User: What surface of the human Crk-like protein SH2 domain does this nanobody cover?

Target: WYMGPVSRQEAQTRLQGQRHGMFLVRDSSTCPGDYVLSVSENSRVSHYIINSLPNRRFKIGDQEFDHLPALLEFYKIHYLDTTTLIEPA

Starting nanobody: QVQLQESGGGLVQAGGSLRLSCAASERIDSLYAMGWYRQAPGKEREFVATISRDGSTKYADSVKGRFTISRDNAKNTVYLQMNSLKPEDTAVYYCAAVELIGLKFYEYWGQGTQVTVSS

The predicted pose of the binder on its target:
């Protein structure tokens, strides 16, 4: 699921029109040191910033996680907007 | 929808200074972050500096101590003060803004301004 330095446009291209809940994680080009969770939902691609925290922790919004796999498992059963995470790209 | 307009680029001799401006079409105090990025010919676009909503700043190692990002919320403008310029700073400089609406992450880019540093 981790795609490294894949651009927003490439993530858009890979996910646009794909199955609802397909996702990837990439480096943020605009917010260095952070990551972006890109998700196919409602026939569009949504992007969610993953902030890096001290001690190698992460957050989306107010929800904190000990590592990225924990973040992804959490959102397989909790909605981001209109979908959970279903399948890695 | 945020529109961004860069200005202040030009030709300058090595060791010189320039100040870039980025005017935003909306209030910048509501944006998640704004920043400067640059792309030299044949190279990938690279990070230069950001200023976050809370005023905290980050810089690429290659520009630390020489460049300063700042903002004027009353003018909806972000600035990049570039001192001690080097030929390797030659690039098109882009302003970008980042907005969070709910948890969704949106990016807006300016059209770029050319900076050329002659030796």
């Amino acid at each position: 699921w981790y795609m490294g330095p894949v651009s927003r446009q490439e993530a858009q291209t890979r996910l646009q029109g794909q199955r609802h809940g397909m996702f990837l994680v990439r480096d943020s080009s605009t917010c260095p040191g952070d990551y972006v969770l890109s998700v196919s939902e409602n026939s569009r691609v949504s992007h969610y910033i993953i902030n890096s925290l001290p001690n190698r922790r992460f957050k989306i919004g107010d929800q904190e996680f000990d590592h990225l796999p924990a973040l992804l498992e959490f959102y397989k059963i909790h909605y981001l907007d209109t979908t959970t995470l279903i399948e890695p790209a | 929808q945020v529109q961004l307009q860069e200005s202040g680029g030009g030709l300058v001799q090595a060791g010189g200074s320039l100040r870039l401006s980025c005017a935003a079409s909306e209030r910048i105090d509501s944006l998640y972050a704004m920043g400067w990025y640059r792309q030299a010919p044949g190279k990938e676009r690279e990070f230069v500096a950001t200023i976050s909503r809370d005023g905290s700043t980050k810089y690429a190692d290659s520009v630390k101590g020489r460049f300063t990002i700042s903002r004027d919320n009353a003018k909806n403008t972000v600035y990049l003060q570039m001192n001690s310029l080097k030929p390797e700073d030659t690039a098109v400089y882009y302003c970008a803004a980042v907005e969070l609406i709910g948890l969704k992450f949106y990016e807006y880019w300016g059209q770029g301004t050319q900076v050329t540093v002659s030796s």

Reply: It covers the target strand from Ser46 to Asn51, the loop around Thr30, helix residue Arg8 and loop residue Asp81, largely through CDR3. Numbering is sequential along each chain, not by an antibody scheme. Every structure and effect on binding here comes from computation rather than experiment. Each variant is compared with the parent sequence, the best design so far.

User: What do A33R and K104H do together?

Reply: Ala33 in CDR1 has no steady contact, while Lys104 in CDR3 lies against target Ser46 and Tyr48 and forms a salt bridge with Asp81. Predicted affinity is about the same. Arg33 meets target Cys31 and pairs with Asp34, and His104 hydrogen-bonds to target Asp81. The swaps may be neutral or may cancel.

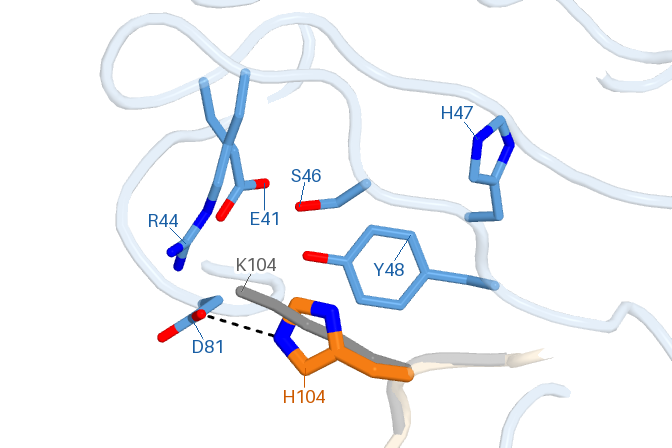
K104H near target Tyr48 and Asp81, with the old side chain gray, the new one orange and target residues blue. Only one of the repeated predictions is pictured each time, with dashes for its possible hydrogen bonds; the text goes by what most predictions agree on, which may be fewer bonds.

User: And K58E?

Reply: Lys58 in CDR2 only grazes target Pro32. Reversing its charge lowers predicted affinity slightly. Glutamate makes the same faint contact, so the contacts offer no explanation.

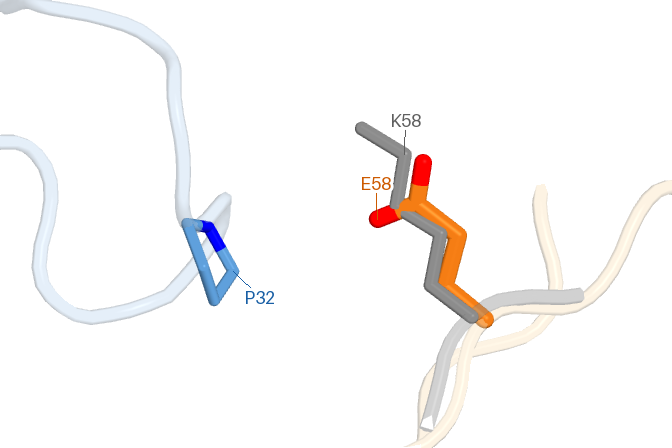
K58E beside target Pro32.

User: What about K104R?

Reply: This replaces the lysine paired with target Asp81, and predicted affinity is slightly lower. Arginine bridges to target Glu41 and Asp81 but approaches the positive Arg44, while binder Phe105 loses its backbone hydrogen bond to target Arg8. Those costs may outweigh the added salt bridge.

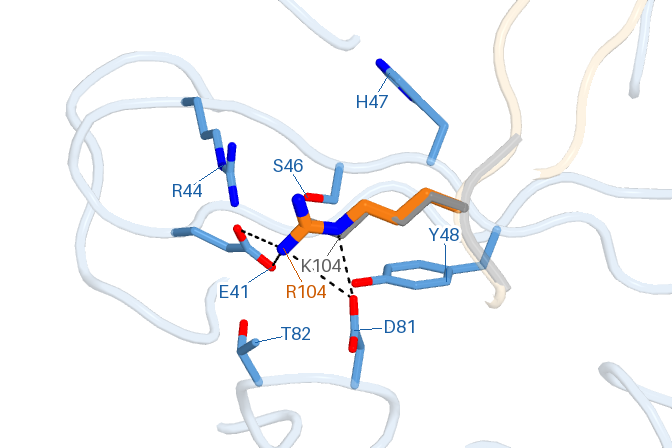
K104R among target Glu41, Arg44, Tyr48 and Asp81.

User: How does L100I fare?

Reply: Leu100 in CDR3 rests on target Ile49. Predicted affinity is essentially unchanged. Isoleucine keeps that contact, so either hydrophobic shape seems to serve.

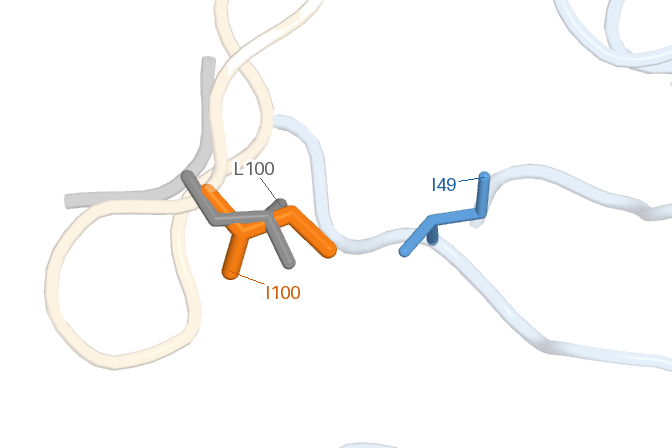
L100I beside target Ile49.

User: What happens with K104Q?

Reply: The parent sequence still has lysine against target Ser46, Tyr48 and Asp81. With glutamine, predicted affinity decreases. It keeps the Tyr48 contact and hydrogen-bonds to Asp81, which probably fails to replace the lost salt bridge and packing.

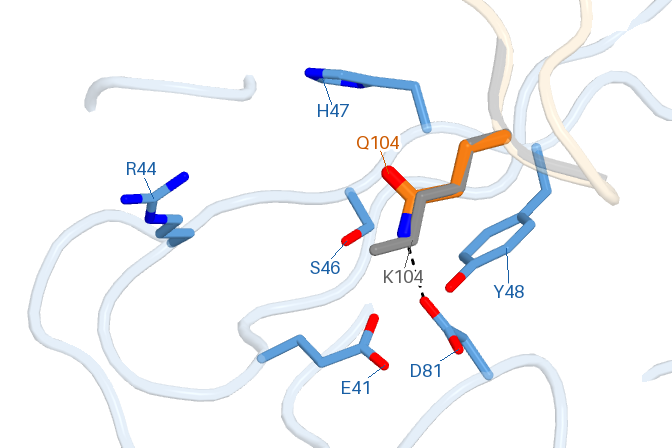
K104Q near target Ser46, Tyr48 and Asp81.

User: And K104H alone?

Reply: The same lysine gives up its salt bridge to target Asp81. Predicted affinity increases slightly, and this variant becomes the parent sequence. Histidine hydrogen-bonds to Asp81 like glutamine, but fits against both Asp81 and Tyr48, suggesting that fit matters more here than charge.

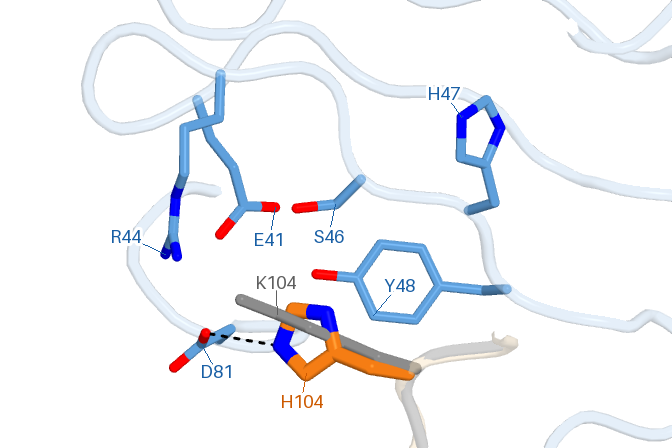
K104H near target Ser46, Tyr48 and Asp81.

User: What does F105R do?

Reply: Phe105 in CDR3 nestles among target Cys31, Val36, His47, Tyr48 and Ile49, and its backbone hydrogen-bonds to Arg8 and the His47 backbone. Predicted affinity is far lower. The nanobody cannot be placed reliably, perhaps because a charged side chain suits this largely hydrophobic patch poorly.

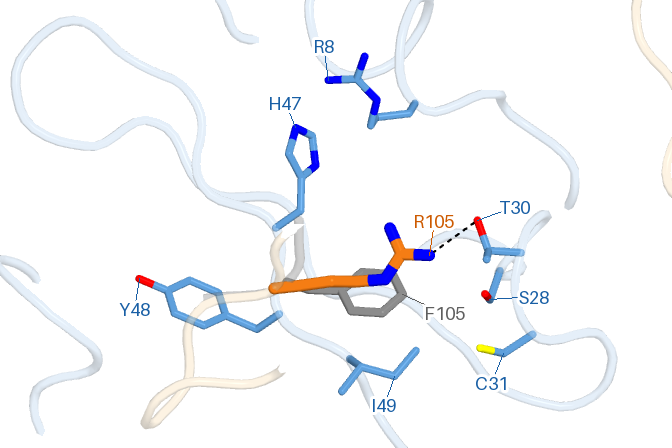
F105R with target Arg8, Cys31, His47, Tyr48 and Ile49.

User: What about T50L?

Reply: Thr50 in CDR2 just brushes target Thr30. Predicted affinity is slightly higher, so the swap is carried forward. Leucine lightly touches target Thr30 and Cys31, too little contact to give a firm reason.

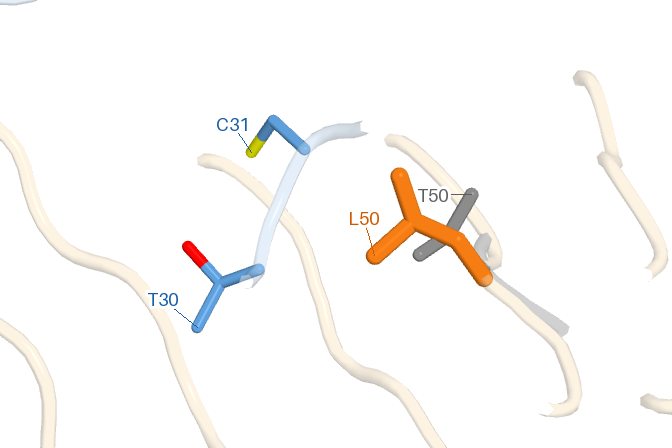
T50L beside target Thr30 and Cys31.

User: And V98Q with F105Y?

Reply: Val98 in CDR3 hardly reaches target Thr30 and Cys31, while Phe105 occupies the patch around target Val36. The pair increases predicted affinity slightly, and both join the parent sequence. Gln98 settles against target Thr30, and Tyr105 hydrogen-bonds to it, although binder Tyr32 and Leu100 lose contact with target Ile49. The Thr30 contacts may help, but neither swap can be credited from this variant alone.

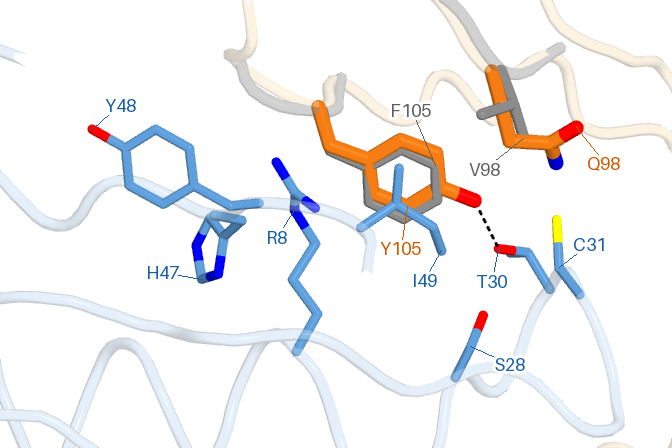
V98Q and F105Y near target Thr30, Cys31, Tyr48 and Ile49.

User: How does Y105L fare?

Reply: Tyr105 lies against target Val36, Tyr48 and Ile49 and bonds to Thr30. Predicted affinity decreases sharply. Leucine keeps the backbone hydrogen bonds but packs only against Ile49. Binder Glu107 also loses its bonds to target Arg8 and Thr30, and binder Leu103 leaves target Ile60. An aromatic ring probably both fills the patch and steadies the loop.

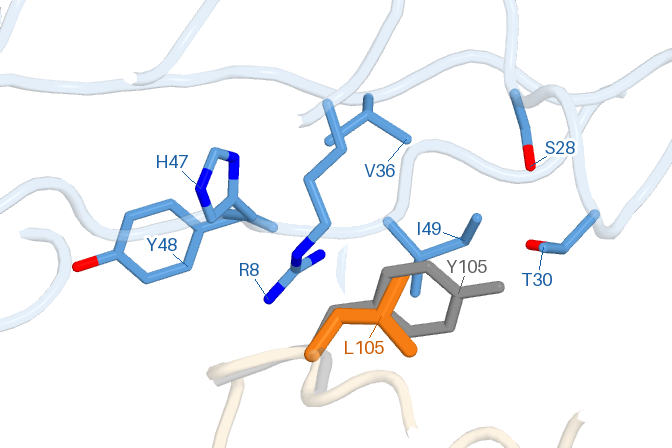
Y105L among target Val36, Tyr48 and Ile49.

User: What about Y105F?

Reply: This removes the hydroxyl bonded to target Thr30. Predicted affinity is higher, giving a new parent sequence. Phenylalanine retains the ring contacts and backbone bonds, so burying the hydroxyl may cost more than its hydrogen bond returns. This variant differs from the earlier T50L parent sequence only by V98Q, which points to a benefit from Gln98.

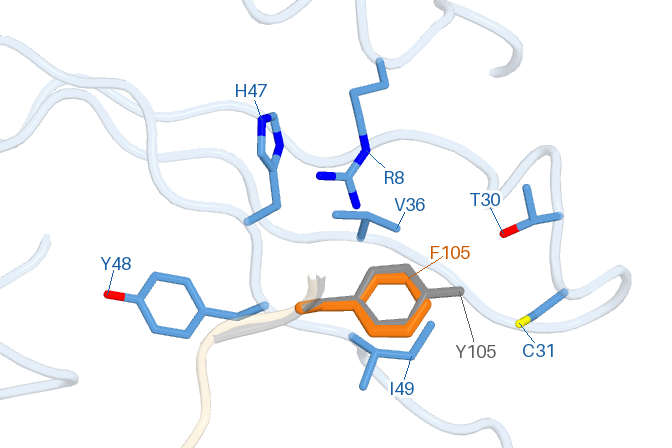
Y105F among target Thr30, Val36, Tyr48 and Ile49.

User: What do Y32V and E107L do together?

Reply: Tyr32 in CDR1 hydrogen-bonds to target Asn51. Glu107 in CDR3 forms a salt bridge with target Arg8 and a hydrogen bond with Thr30. Predicted affinity is much lower, and no dependable binding arrangement emerges. Neither new side chain can make those polar bonds, though their separate effects are unknown.

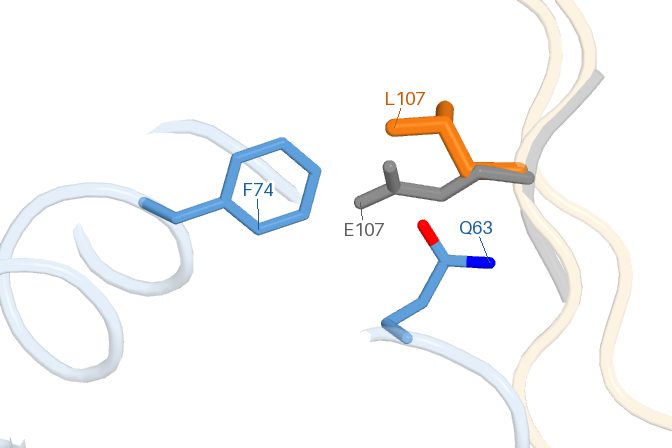
E107L with target Gln63 and Phe74, the old binder laid onto the new pose.

User: And E107Y?

Reply: Here the glutamate facing target Arg8 and Thr30 changes while binder Tyr32 stays. There is a large decrease in predicted affinity, again with an uncertain pose. A bulky, neutral ring apparently cannot stand in for the carboxylate beside Arg8.

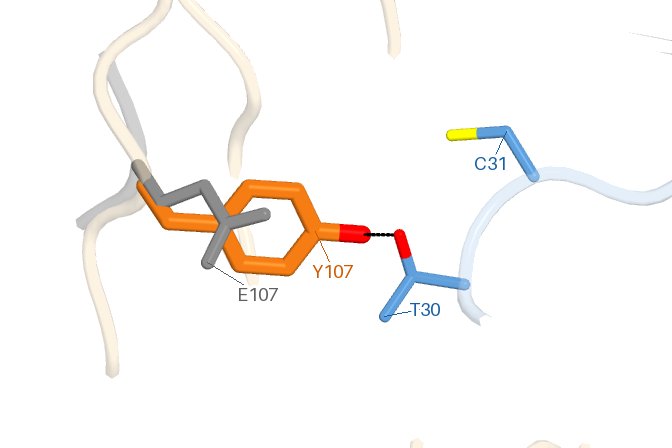
E107Y with target Thr30 and Cys31, the old binder laid onto the new pose.

User: What does A33R do by itself?

Reply: Ala33 has no lasting target contact. In this parent sequence, the swap lowers predicted affinity greatly. Arg33 forms a salt bridge with target Asp34, while binder Gln98 loses its contact with target Cys31 and gains a hydrogen bond to Thr30. The contacts do not explain so large a drop. Arginine is tolerated in the earlier paired variant, so it may fit poorly with binder Leu50 and Gln98.

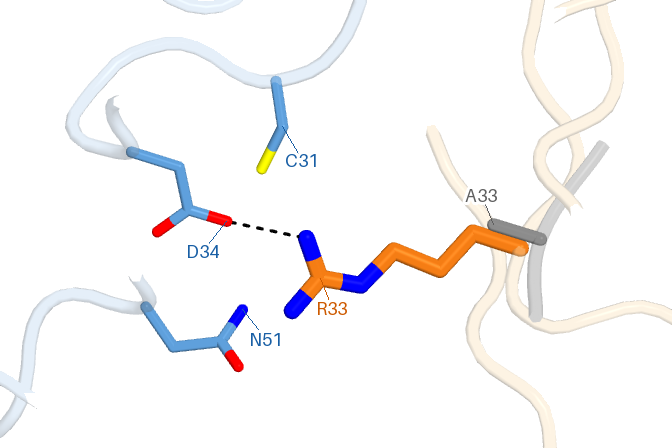
A33R near target Cys31, Asp34 and Asn51.

User: What happens with L50T?

Reply: Leu50 now rests against target Cys31. Restoring threonine leaves predicted affinity about level, and leucine stays. Thr50 only skims target Thr30, so leucine's earlier advantage seems small and dependent on its neighbors. Binder Glu107 also loses its salt bridge to target Arg8, suggesting that this bridge alone does not explain the glutamate's value.

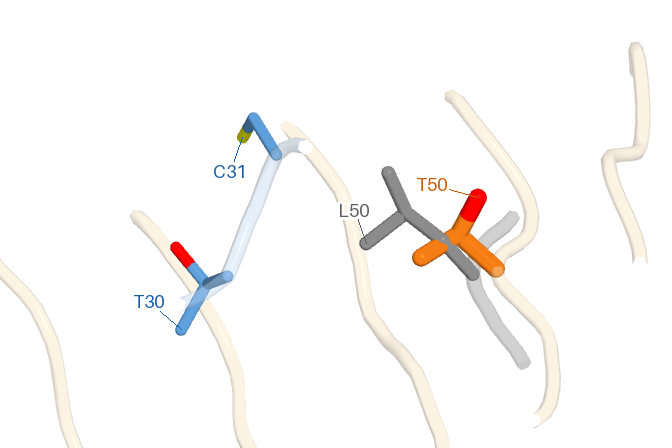
L50T beside target Thr30 and Cys31.

User: And L50H?

Reply: This replaces the same leucine on target Cys31, with no appreciable change in predicted affinity. Histidine makes glancing contact with target Thr30 and Cys31, consistent with a tolerant position. The parent sequence stays.

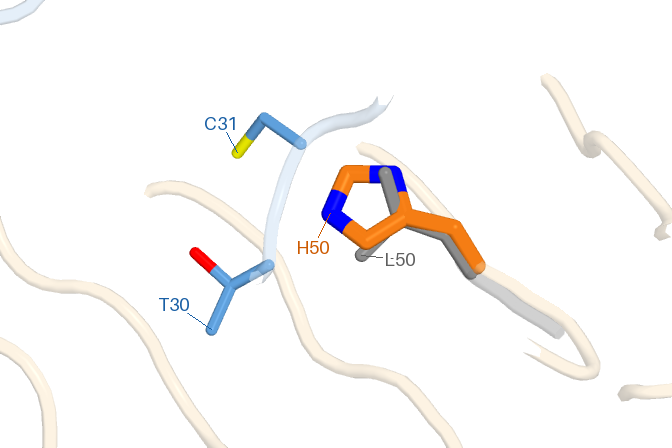
L50H beside target Thr30 and Cys31.

User: Which design is best overall?

Reply: It carries T50L, V98Q and K104H. Its predicted affinity is far higher than the starting nanobody's, and its interface is modelled with confidence.

Final sequence: QVQLQESGGGLVQAGGSLRLSCAASERIDSLYAMGWYRQAPGKEREFVALISRDGSTKYADSVKGRFTISRDNAKNTVYLQMNSLKPEDTAVYYCAAQELIGLHFYEYWGQGTQVTVSS

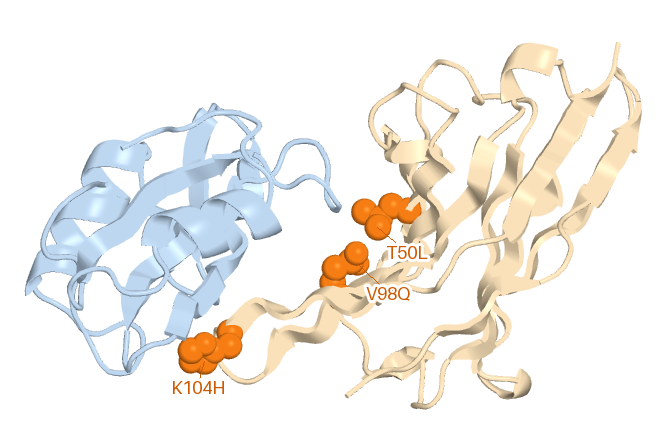
The final complex, with the target pale blue, the binder pale orange and side chains that differ from the start as orange spheres.

User: What does this target want from a binder?

Reply: The predictions favor an aromatic ring at binder position 105, preferably phenylalanine, against target Val36, Tyr48 and Ile49, and glutamate at 107 facing target Arg8 and Thr30. They also favor glutamine at 98 against target Thr30 and Cys31 and, slightly, histidine at 104 beside target Tyr48 and Asp81. Binder Tyr32, Tyr37, Phe47, Leu103 and Trp109 supply further contacts, though none is tested alone, while positions 50 and 100 tolerate the swaps tried.

The predictions argue against leucine or arginine at 105, replacing Glu107 with a hydrophobic or aromatic residue, glutamine at 104, and arginine at 33 in the final design. Arginine at 104 and glutamate at 58 are mildly disfavored. An extra salt bridge is no guarantee of higher predicted affinity on this surface.